# Editing a minibinder against archaeal Spt5

The target was the transcription elongation factor Spt5 from a Candidatus Bathyarchaeota archaeon. Its binding site consisted of an exposed strand edge, with a helix on one side and a helical patch rich in aromatic residues on the other.

Target sequence: MEKDKKVEPKFFLVRTSVGQEMTSALLIKNRCETEKLPVHSIIVLPDLKGYIYIEADSPFPVEEAIRDIKYVKRRVQGSLSVDEFRKYFEEKPVAAEIRVGDTVEIVSGLLKKNRAKVIEVNPERNEVTVELDGAIAPFPITLKMDSVRVVEKSSGKL

Starting binder: QRREVLIIFIRGSSFERLRRVVEAVRRANGSRGRIRVYFEDGTAIVEVPREFASAFLRAYLSL

This is the structural model for those sequences.
């Protein structure tokens, strides 16, 4: 059965009892080994409570793998491709981590839509100090962090 | 904020899938050594910090 196309794996979300994600994953693993179900992986994310991901080519082996497992509620309808699944791990925390040298855009207040360069960060006060682009002389302005968003990292890591 | 990702691979202990797991760990770890893999009777268990999860999954699934 030689084909030019291959089945891409998909990721299925499965609801579990909160706090039983790892237990559920291990029970499912044991069933898959015993019944030789074609499940490729089971992924437990510590910060995703009450859910696990199961990687398979189709929903059928996932349904068999979770049937009558004590802590497993149901498979959530739908699936994610590899690319879609990656997006959950490619968080863009640029708004959550502002560094000296970054270029930001002001998103609220009277200076909205202006760009500025970060010259100081005070995370404990939830503040950043910036200099507006195009200013004739340094003019530092202190803003709340939620009043800006990063549009260019100084290191080029985005 | 940094969270670990725990990945359990089923049927990943065949020579081919085992090799892919090891290679994905090597590509995603670089010189840091933060991703750990444990092999258990037909299964690879991989502990992946959150910031490495995308790199690991891209390597693992790229073929």
């Amino acid at each position: 059965m030689e084909k030019d196309k291959k089945v891409e794996p998909k990721f299925f979300l499965v609801r579990t009892s909160v706090g039983q994600e790892m237990t559920s994953a291990l029970l499912i693993k044991n069933r898959c080994e015993t019944e030789k179900l074609p499940v490729h992986s089971i992924i437990v994310l510590p910060d995703l409570k009450g859910y696990i991901y199961i990687e398979a080519d189709s929903p059928f082996p996932v349904e068999e793998a979770i049937r009558d497992i004590k802590y497993v509620k149901r498979r959530v309808q739908g699936s994610l491709s590899v690319d879609e699944f990656r997006k959950y791990f490619e968080e863009k925390p640029v708004a959550a981590e502002i560094r000296v040298g970054d270029t930001v855009e002001i998103v609220s207040g009277l200076l909205k839509k202006n760009r500025a360069k970060v010259i100081e960060v005070n995370p404990e006060r939830n503040e950043v100090t910036v200099e507006l682009d195009g200013a004739i002389a340094p003019f530092p302005i202190t803003l709340k962090m939620d009043s800006v968003r990063v549009v260019e990292k100084s290191s080029g890591k985005l | 904020q940094r969270r670990e990702v725990l990945i359990i691979f089923i049927r990943g202990s065949s020579f081919e899938r085992l090799r892919r797991v090891v290679e994905a760990v090597r590509r995603a770890n670089g010189s840091r050594g933060r991703i750990r893999v444990y092999f258990e009777d037909g299964t690879a268990i991989v502990e992946v910090p959150r910031e490495f999860a995308s790199a690991f999954l891209r390597a693992y699934l790229s073929l």

None of these binders was made or assayed, so every structure and binding effect is a prediction.

In the starting model, the binder's first strand and the loop after it paired with the target's edge through backbone hydrogen bonds, from binder Leu6, Ile8 and Ile10 to target Val44, Ile42 and His40, respectively. The binder's second helix lay against target Val82, Arg86 and Phe89. Each mutant was built on the best design so far, called the current lead, and compared with it.

## The second helix and the loop after the first strand

With p.Tyr60Gln, predicted affinity fell sharply. Binder Tyr60, on the second helix, had only grazed target Glu55, yet the mutant could not be placed reliably on the target. So slight a contact did not explain the loss, although the ring may have supported the binder's own fold.

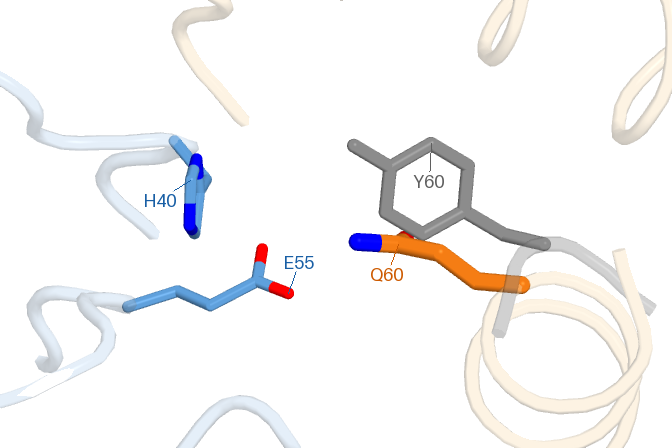
The p.Tyr60Gln mutant laid onto the earlier pose, with the old side chain gray, the new one orange, and target His40 and Glu55 blue. These views use one predicted model apiece and draw its polar contacts as dashes; only those that persist from model to model count as bonds in the text.

The combination of p.Arg11Lys, p.Thr43Ser and p.Leu57Asn ranked worse, and its binding mode was uncertain. Binder Arg11 had sat in a loop at the fringe of target Pro38 and Val39. On the binder's third strand, Thr43 had rested on target Lys29 and hydrogen-bonded to target Glu33, while binder Leu57 had covered target Phe89. Losing nonpolar surface at binder positions 43 and 57 was a plausible cost, but the edits could not be separated.

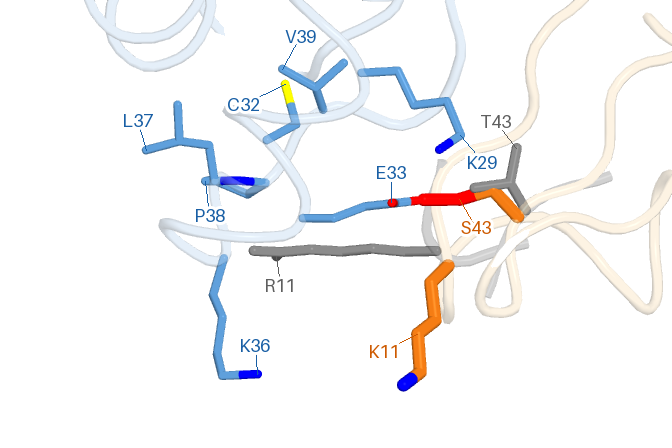
Edits p.Arg11Lys and p.Thr43Ser with target Lys29, Glu33, Pro38 and Val39.

## The paired strands

Computed binding went down steeply with p.Ile8Thr. Binder Ile8 had occupied the middle of the strand pairing, its backbone bonded to target Ile42 and its side chain against target Lys29. Threonine kept the branched shape but was smaller and more polar, and no dependable complex emerged. This suggested a need for hydrophobic bulk here.

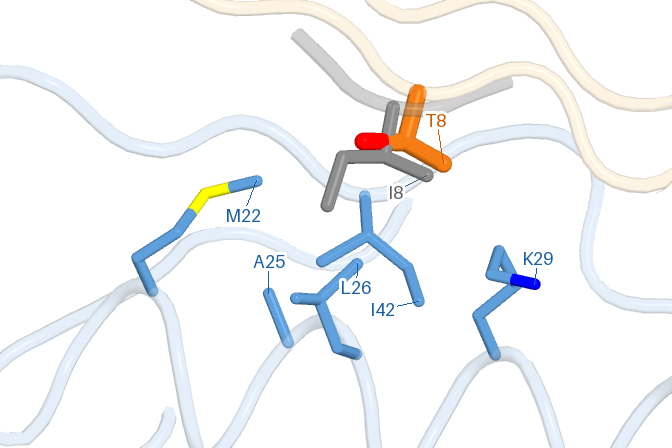
Edit p.Ile8Thr among target Met22, Ala25, Leu26, Lys29 and Ile42.

A mutant carrying p.Ile7Leu, p.Phe9Leu and p.Leu57Pro was predicted to bind far worse, and its placement was unresolved. Binder Ile7 and Phe9 had lain on target Ile43 and Ser41, and binder Leu57 on target Phe89. Proline cannot donate the backbone hydrogen bond a helix needs, making it a natural suspect, though the strand edits may also have hurt.

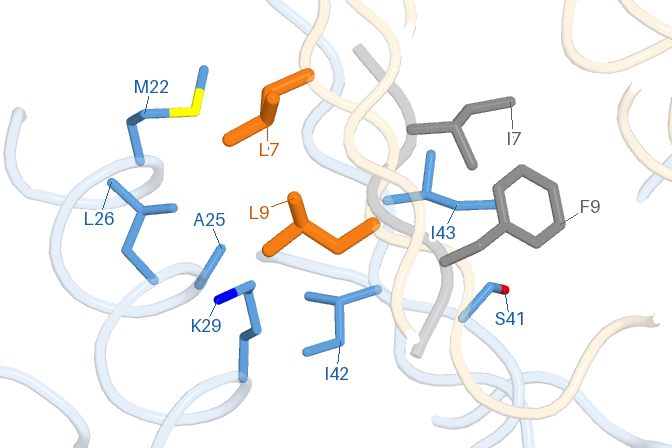
Edits p.Phe9Leu and p.Ile7Leu with target Ser41, Ile42 and Ile43.

On its own, p.Leu6Met raised predicted affinity greatly, and this mutant became the current lead. Binder Leu6 had touched target Met22 and Val44, whereas Met6 lay on target Ile43 and Leu45 in a shifted pose. The strand had apparently slipped by one residue: binder Ile7 took over the backbone bond to target Val44, and binder Ile8 moved onto target Ser41 and Ile43. Binder Phe9 left target Ser41, bonded to target Ile42 and settled against Met22, Ala25, Leu26 and Lys29 of the target helix. The gain may have come from this whole rearrangement as much as from the flexible methionine itself.

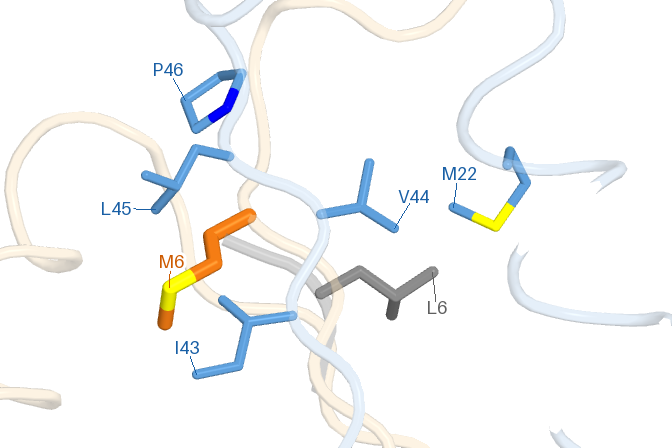
Edit p.Leu6Met with target Met22, Ile43, Val44 and Leu45.

Adding p.Phe9His, p.Thr43Ser and p.Arg50Leu gave a mutant that ranked far worse and had no trustworthy pose. Histidine put a polar ring where binder Phe9 had nestled against the target helix, which was probably costly. Serine removed a methyl group beside target Lys29, and leucine could not keep binder Arg50's salt bridge to target Asp47, so the cause remained open.

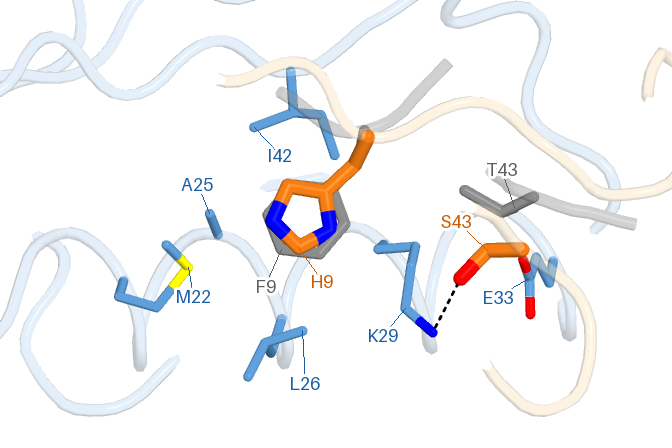
Edits p.Phe9His and p.Thr43Ser with target Met22, Leu26, Lys29, Glu33 and Ile42.

Together, p.Ile7Phe, p.Ile10Pro and p.Arg17Lys were expected to enhance affinity, and all three joined Met6 in the current lead. The pose shifted back to the original pairing, with binder Met6 on target Met22 and binder Val5 on target Leu45 and Phe89. Binder Phe7 covered target Ile43, whereas its predecessor had faced target Met22. Binder Ile10 had only skimmed target His40 and Ser41, but Pro10 fitted against target Lys29, Cys32 and Glu33, perhaps also stiffening the loop. On the binder's first helix, Lys17 bonded to the backbone of target His40, where the arginine had lacked a lasting partner. No single edit could be credited.

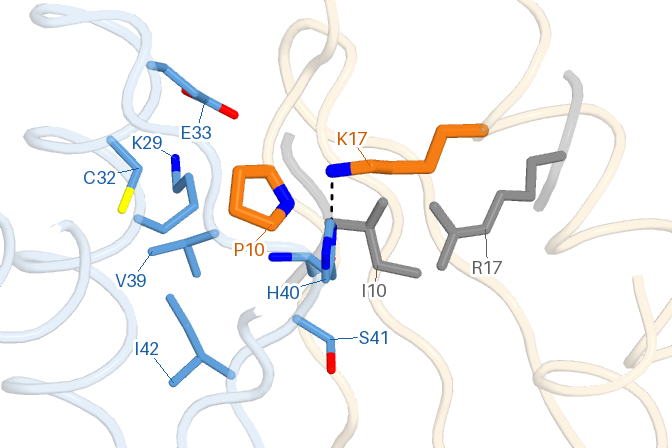
Edits p.Ile10Pro and p.Arg17Lys, with the old binder laid onto the new pose, near target Lys29, Cys32, Glu33 and His40.

## The strand edge and its flanks

Predicted affinity fell a long way with p.Phe7Ile, p.Leu57Asn and p.Tyr60Arg. In the current lead, binder Phe7 had covered target Ile43, binder Leu57 had sat among target Phe85, Arg86 and Phe89, and binder Tyr60 had hydrogen-bonded to target Glu55. The mutant's contacts could not be established, but a polar asparagine seemed a poor match for the aromatic patch.

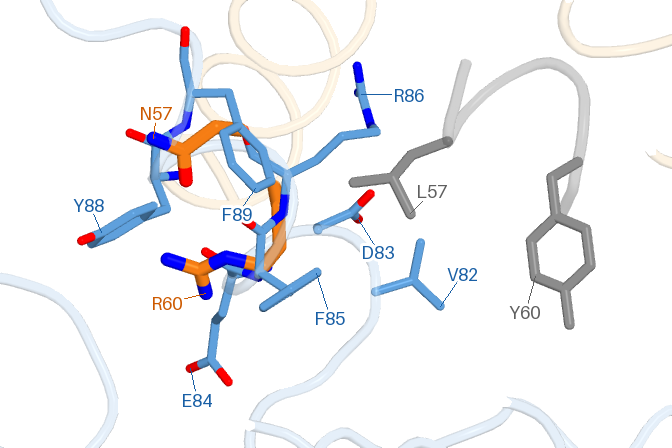
Edits p.Tyr60Arg and p.Leu57Asn laid onto the earlier pose, with target Val82, Phe85, Arg86 and Phe89.

The mutant with p.Met6Phe, p.Phe7Ala and p.Arg11Tyr ranked far worse and found no convincing position. A rigid ring replaced binder Met6 beside target Met22, and alanine removed most of the side chain that had covered target Ile43. Tyrosine also lacked the charge for the salt bridge that binder Arg11 now made with target Glu33. Any of these could have mattered.

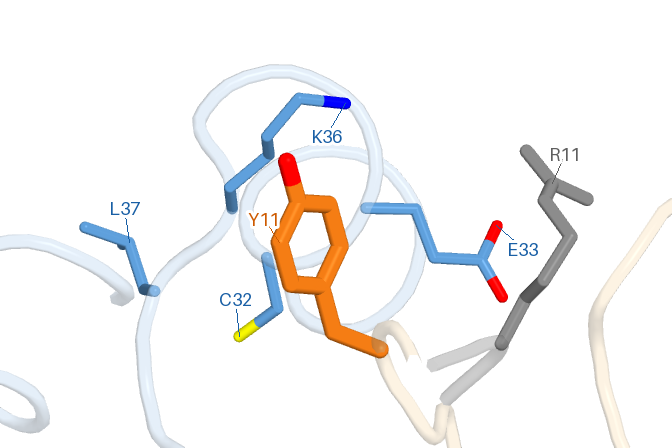
Edit p.Arg11Tyr laid onto the earlier pose, with target Cys32, Glu33, Lys36 and Leu37.

## Around target Phe89

With p.Phe7Ile, p.Arg50Gln and p.Ala53His, computed binding went down markedly. Binder Ile7 still touched target Ile43, and binder His53 met target Phe89 as the alanine had. Binder Gln50 lost the arginine's hydrogen bond to the backbone of target Tyr88 and merely brushed target Glu91, while binder Ser54 switched its bond from target Arg86 to the backbone of target Phe89. Thinner coverage at binder position 7 or crowding at 53 was possible, but these modest changes did not clearly explain so large a drop.

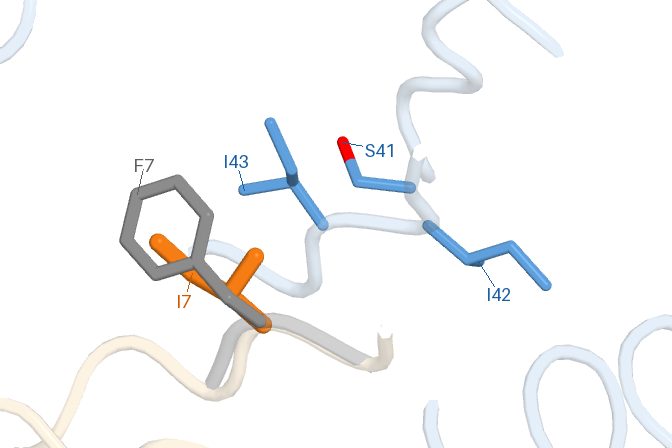
Edit p.Phe7Ile beside target Ser41, Ile42 and Ile43.

Combining p.Pro10Ala, p.Arg50Tyr and p.Ser54Ile was expected to reduce affinity greatly. Binder Tyr50 and Ile54 both reached target Phe89, at the expense of hydrogen bonds to target Tyr88 and Arg86. Binder Ala10 gave up the proline's seat on the target helix and hardly reached target His40 and Ser41. The pose also moved, taking binder Met6 from target Met22 to Ile43 and Leu45. One reading was that the proline had helped hold the strand in register.

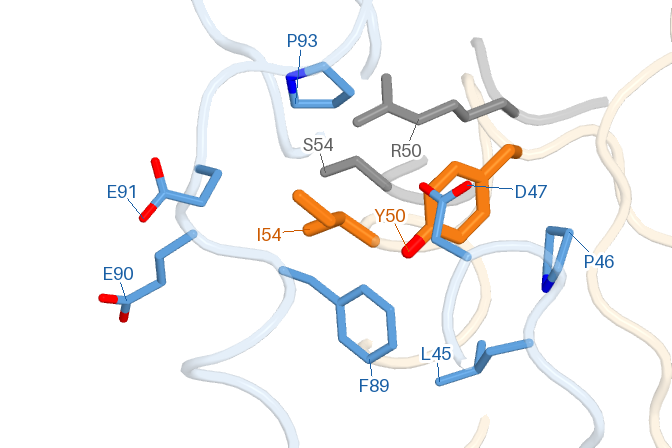
Edits p.Arg50Tyr and p.Ser54Ile, with the old binder laid onto the new pose, near target Pro46, Asp47 and Phe89.

The set of p.Arg50Leu, p.Ser54Asp and p.Leu57Asn was predicted to bind far worse, with no reliable arrangement of the complex. All three lay on the binder's second helix. They replaced the side chains that had hydrogen-bonded to target Tyr88 and Arg86, along with the leucine that had leaned on target Phe85 and Phe89. This mutant alone could not show which change mattered.

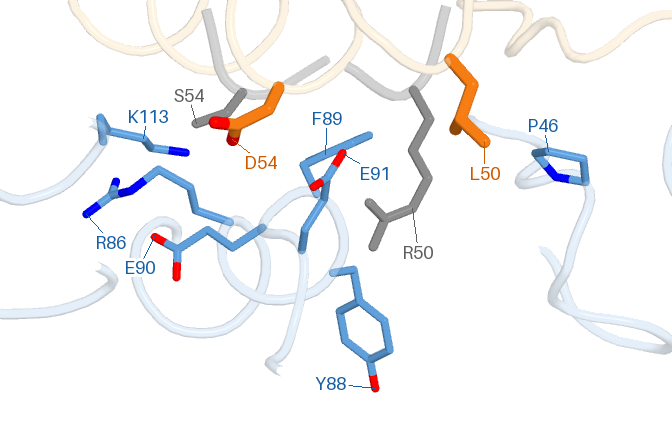
Edits p.Arg50Leu and p.Ser54Asp with target Pro46, Arg86, Tyr88 and Phe89.

Predicted affinity was essentially unchanged by p.Arg50Phe, which was not kept. Binder Phe50 traded the hydrogen bond to the backbone of target Tyr88 for nonpolar contact with target Pro46 and Phe89, and binder Arg3 also reached target Pro46. The exchange seemed about even, suggesting that the arginine at position 50 was dispensable.

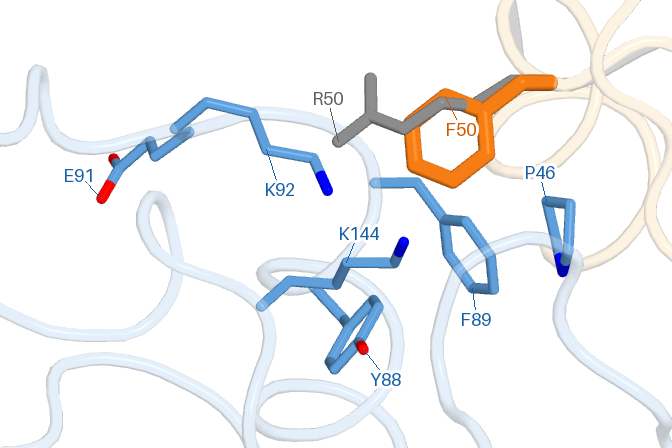
Edit p.Arg50Phe with target Pro46, Tyr88 and Phe89.

Computed binding went up with p.Glu40Asp, p.Arg50Leu and p.Ser54Asp, and this mutant became the current lead. Binder Leu50 exchanged the bond to target Tyr88 for contact with target Phe89. Binder Asp54 turned the serine's hydrogen bond with target Arg86 into a salt bridge and also touched target Phe89. Nearby, binder Leu61 gained target Pro9, and binder Leu57 lost target Arg86. Position 40, on the binder's second strand, had no persistent target contact before or after. Since the same two helix edits had ranked far worse alongside p.Leu57Asn, that asparagine now looked the likely cause of the earlier loss.

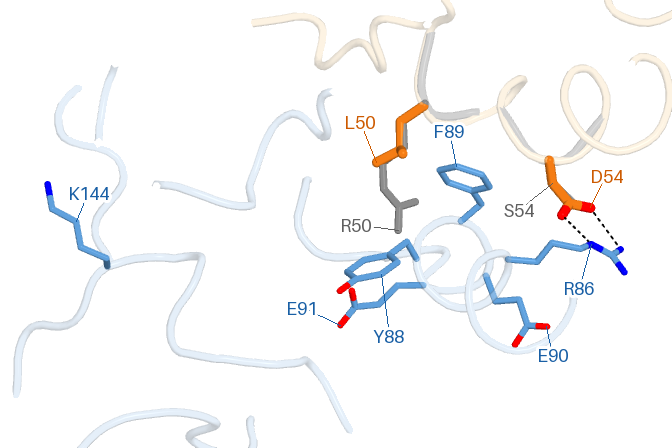
Edits p.Arg50Leu and p.Ser54Asp with target Arg86, Tyr88, Phe89 and Glu90.

## Target Glu33 and Glu55

A mutant bearing p.Arg11Lys, p.Arg58Met and p.Tyr60Arg ranked worse. Binder Lys11 kept the backbone hydrogen bond to target Glu33 but not the salt bridge, and binder Pro10 lost touch with that glutamate. Binder Met58 stayed on target Arg86 while removing a close pair of positive charges, and binder Arg60 formed a salt bridge with target Glu55. Those apparent electrostatic gains brought no net benefit.

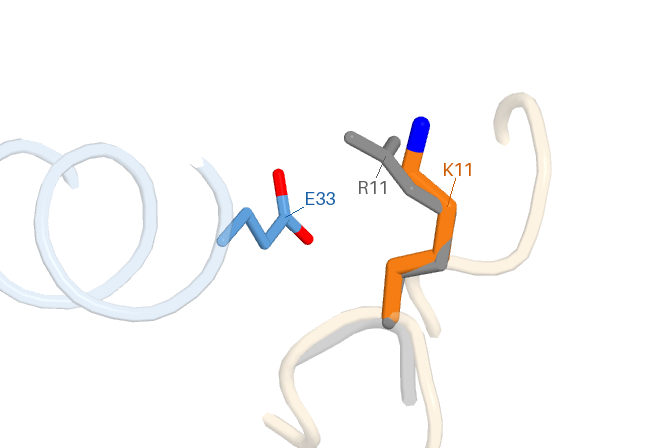
Edit p.Arg11Lys beside target Glu33.

Predicted affinity fell with p.Glu4Arg, p.Phe7Leu and p.Arg11Ser. Binder position 4 stayed at the margin of target Val44 and Pro46, and binder Leu7 met target Ile43 with a smaller side chain. Binder Ser11 hydrogen-bonded to target Glu33 but could not pair with its charge. Binder Ile8 also shifted its side-chain contact from target Ile42 to Leu26. The missing ring and salt bridge were both plausible causes.

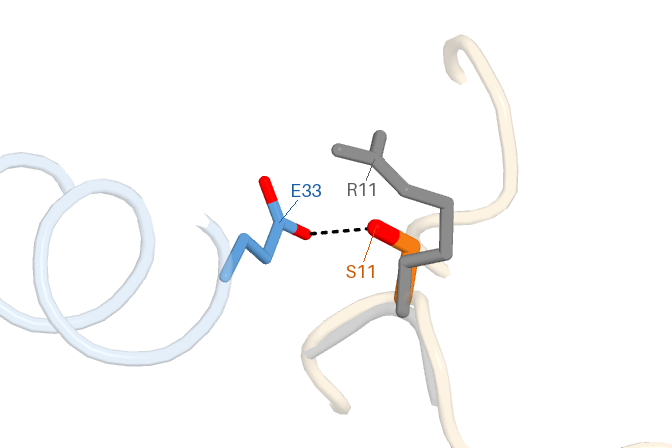
Edit p.Arg11Ser beside target Glu33.

Tried alone, p.Tyr60Arg was predicted to bind worse. Binder Tyr60's hydrogen bond to target Glu55 became a salt bridge, while binder Arg3 lost contact with target Pro46. Taken with the glutamine mutant, this suggested that the tyrosine ring offered shape or rigidity that a flexible polar chain could not replace.

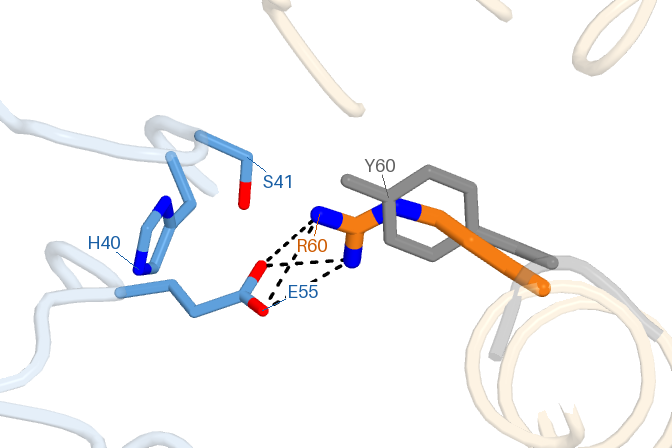
Edit p.Tyr60Arg with target His40, Ser41 and Glu55.

## Between the target's helix and strand

The edits p.Ile8Val, p.Glu16Pro and p.Gly42Asp lowered computed binding. Binder Val8 retained target Met22, Lys29 and Ile42 but no longer reached target Ala25, consistent with a need for isoleucine's bulk. Binder positions 16 and 42 had no stable target contacts in either form, although adding proline to the first helix or removing a loop glycine could have strained the fold.

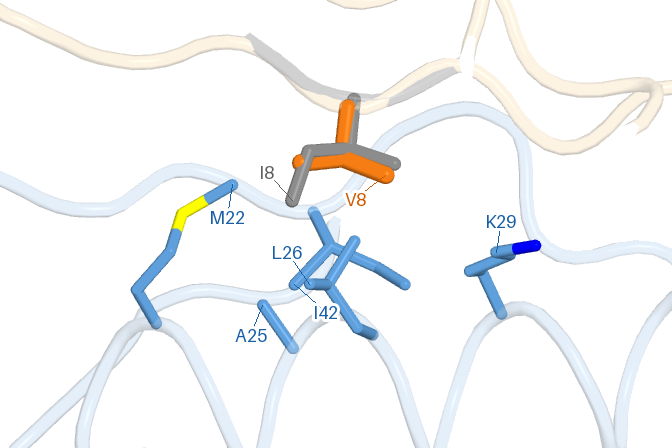
Edit p.Ile8Val among target Met22, Ala25, Leu26, Lys29 and Ile42.

## The whole interface

The best design carried p.Leu6Met, p.Ile7Phe, p.Ile10Pro, p.Arg17Lys, p.Glu40Asp, p.Arg50Leu and p.Ser54Asp. It ranked far better than the start, and its interface was modelled with confidence.

Final binder: QRREVMFIFPRGSSFEKLRRVVEAVRRANGSRGRIRVYFDDGTAIVEVPLEFADAFLRAYLSL

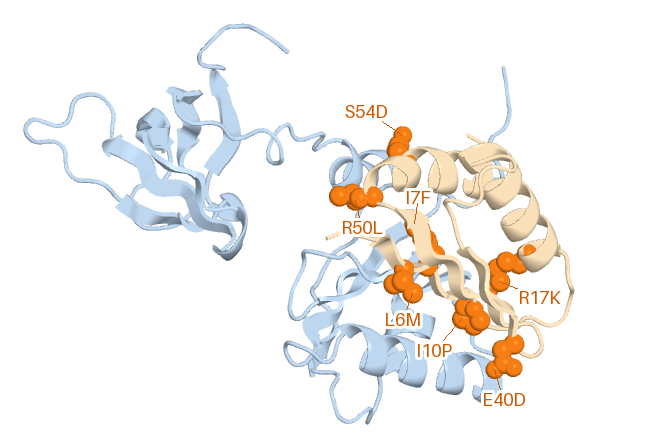
The final complex, with the target pale blue, the binder pale orange, and side chains that differ from the start as orange spheres.

The predictions favored a binder strand paired with target Ile42 and Val44 and lined with large hydrophobic side chains: methionine at 6, phenylalanine at 7 and 9, and isoleucine at 8. In the following loop, they favored binder Pro10 against the target helix and binder Arg11 paired with target Glu33, with binder Lys17 reaching target His40. Among these, only positions 6 and 8 were tested singly.

On the binder's second helix, they favored Leu57 over target Phe85 and Phe89, an aspartate at 54 facing target Arg86, and tyrosine at 60 beside target Glu55. Binder position 50 tolerated arginine, phenylalanine or leucine. They disfavored smaller or more polar residues at binder positions 7 to 9, asparagine or proline at 57, and trading the ring at 60 for a flexible polar chain, even one that formed a salt bridge.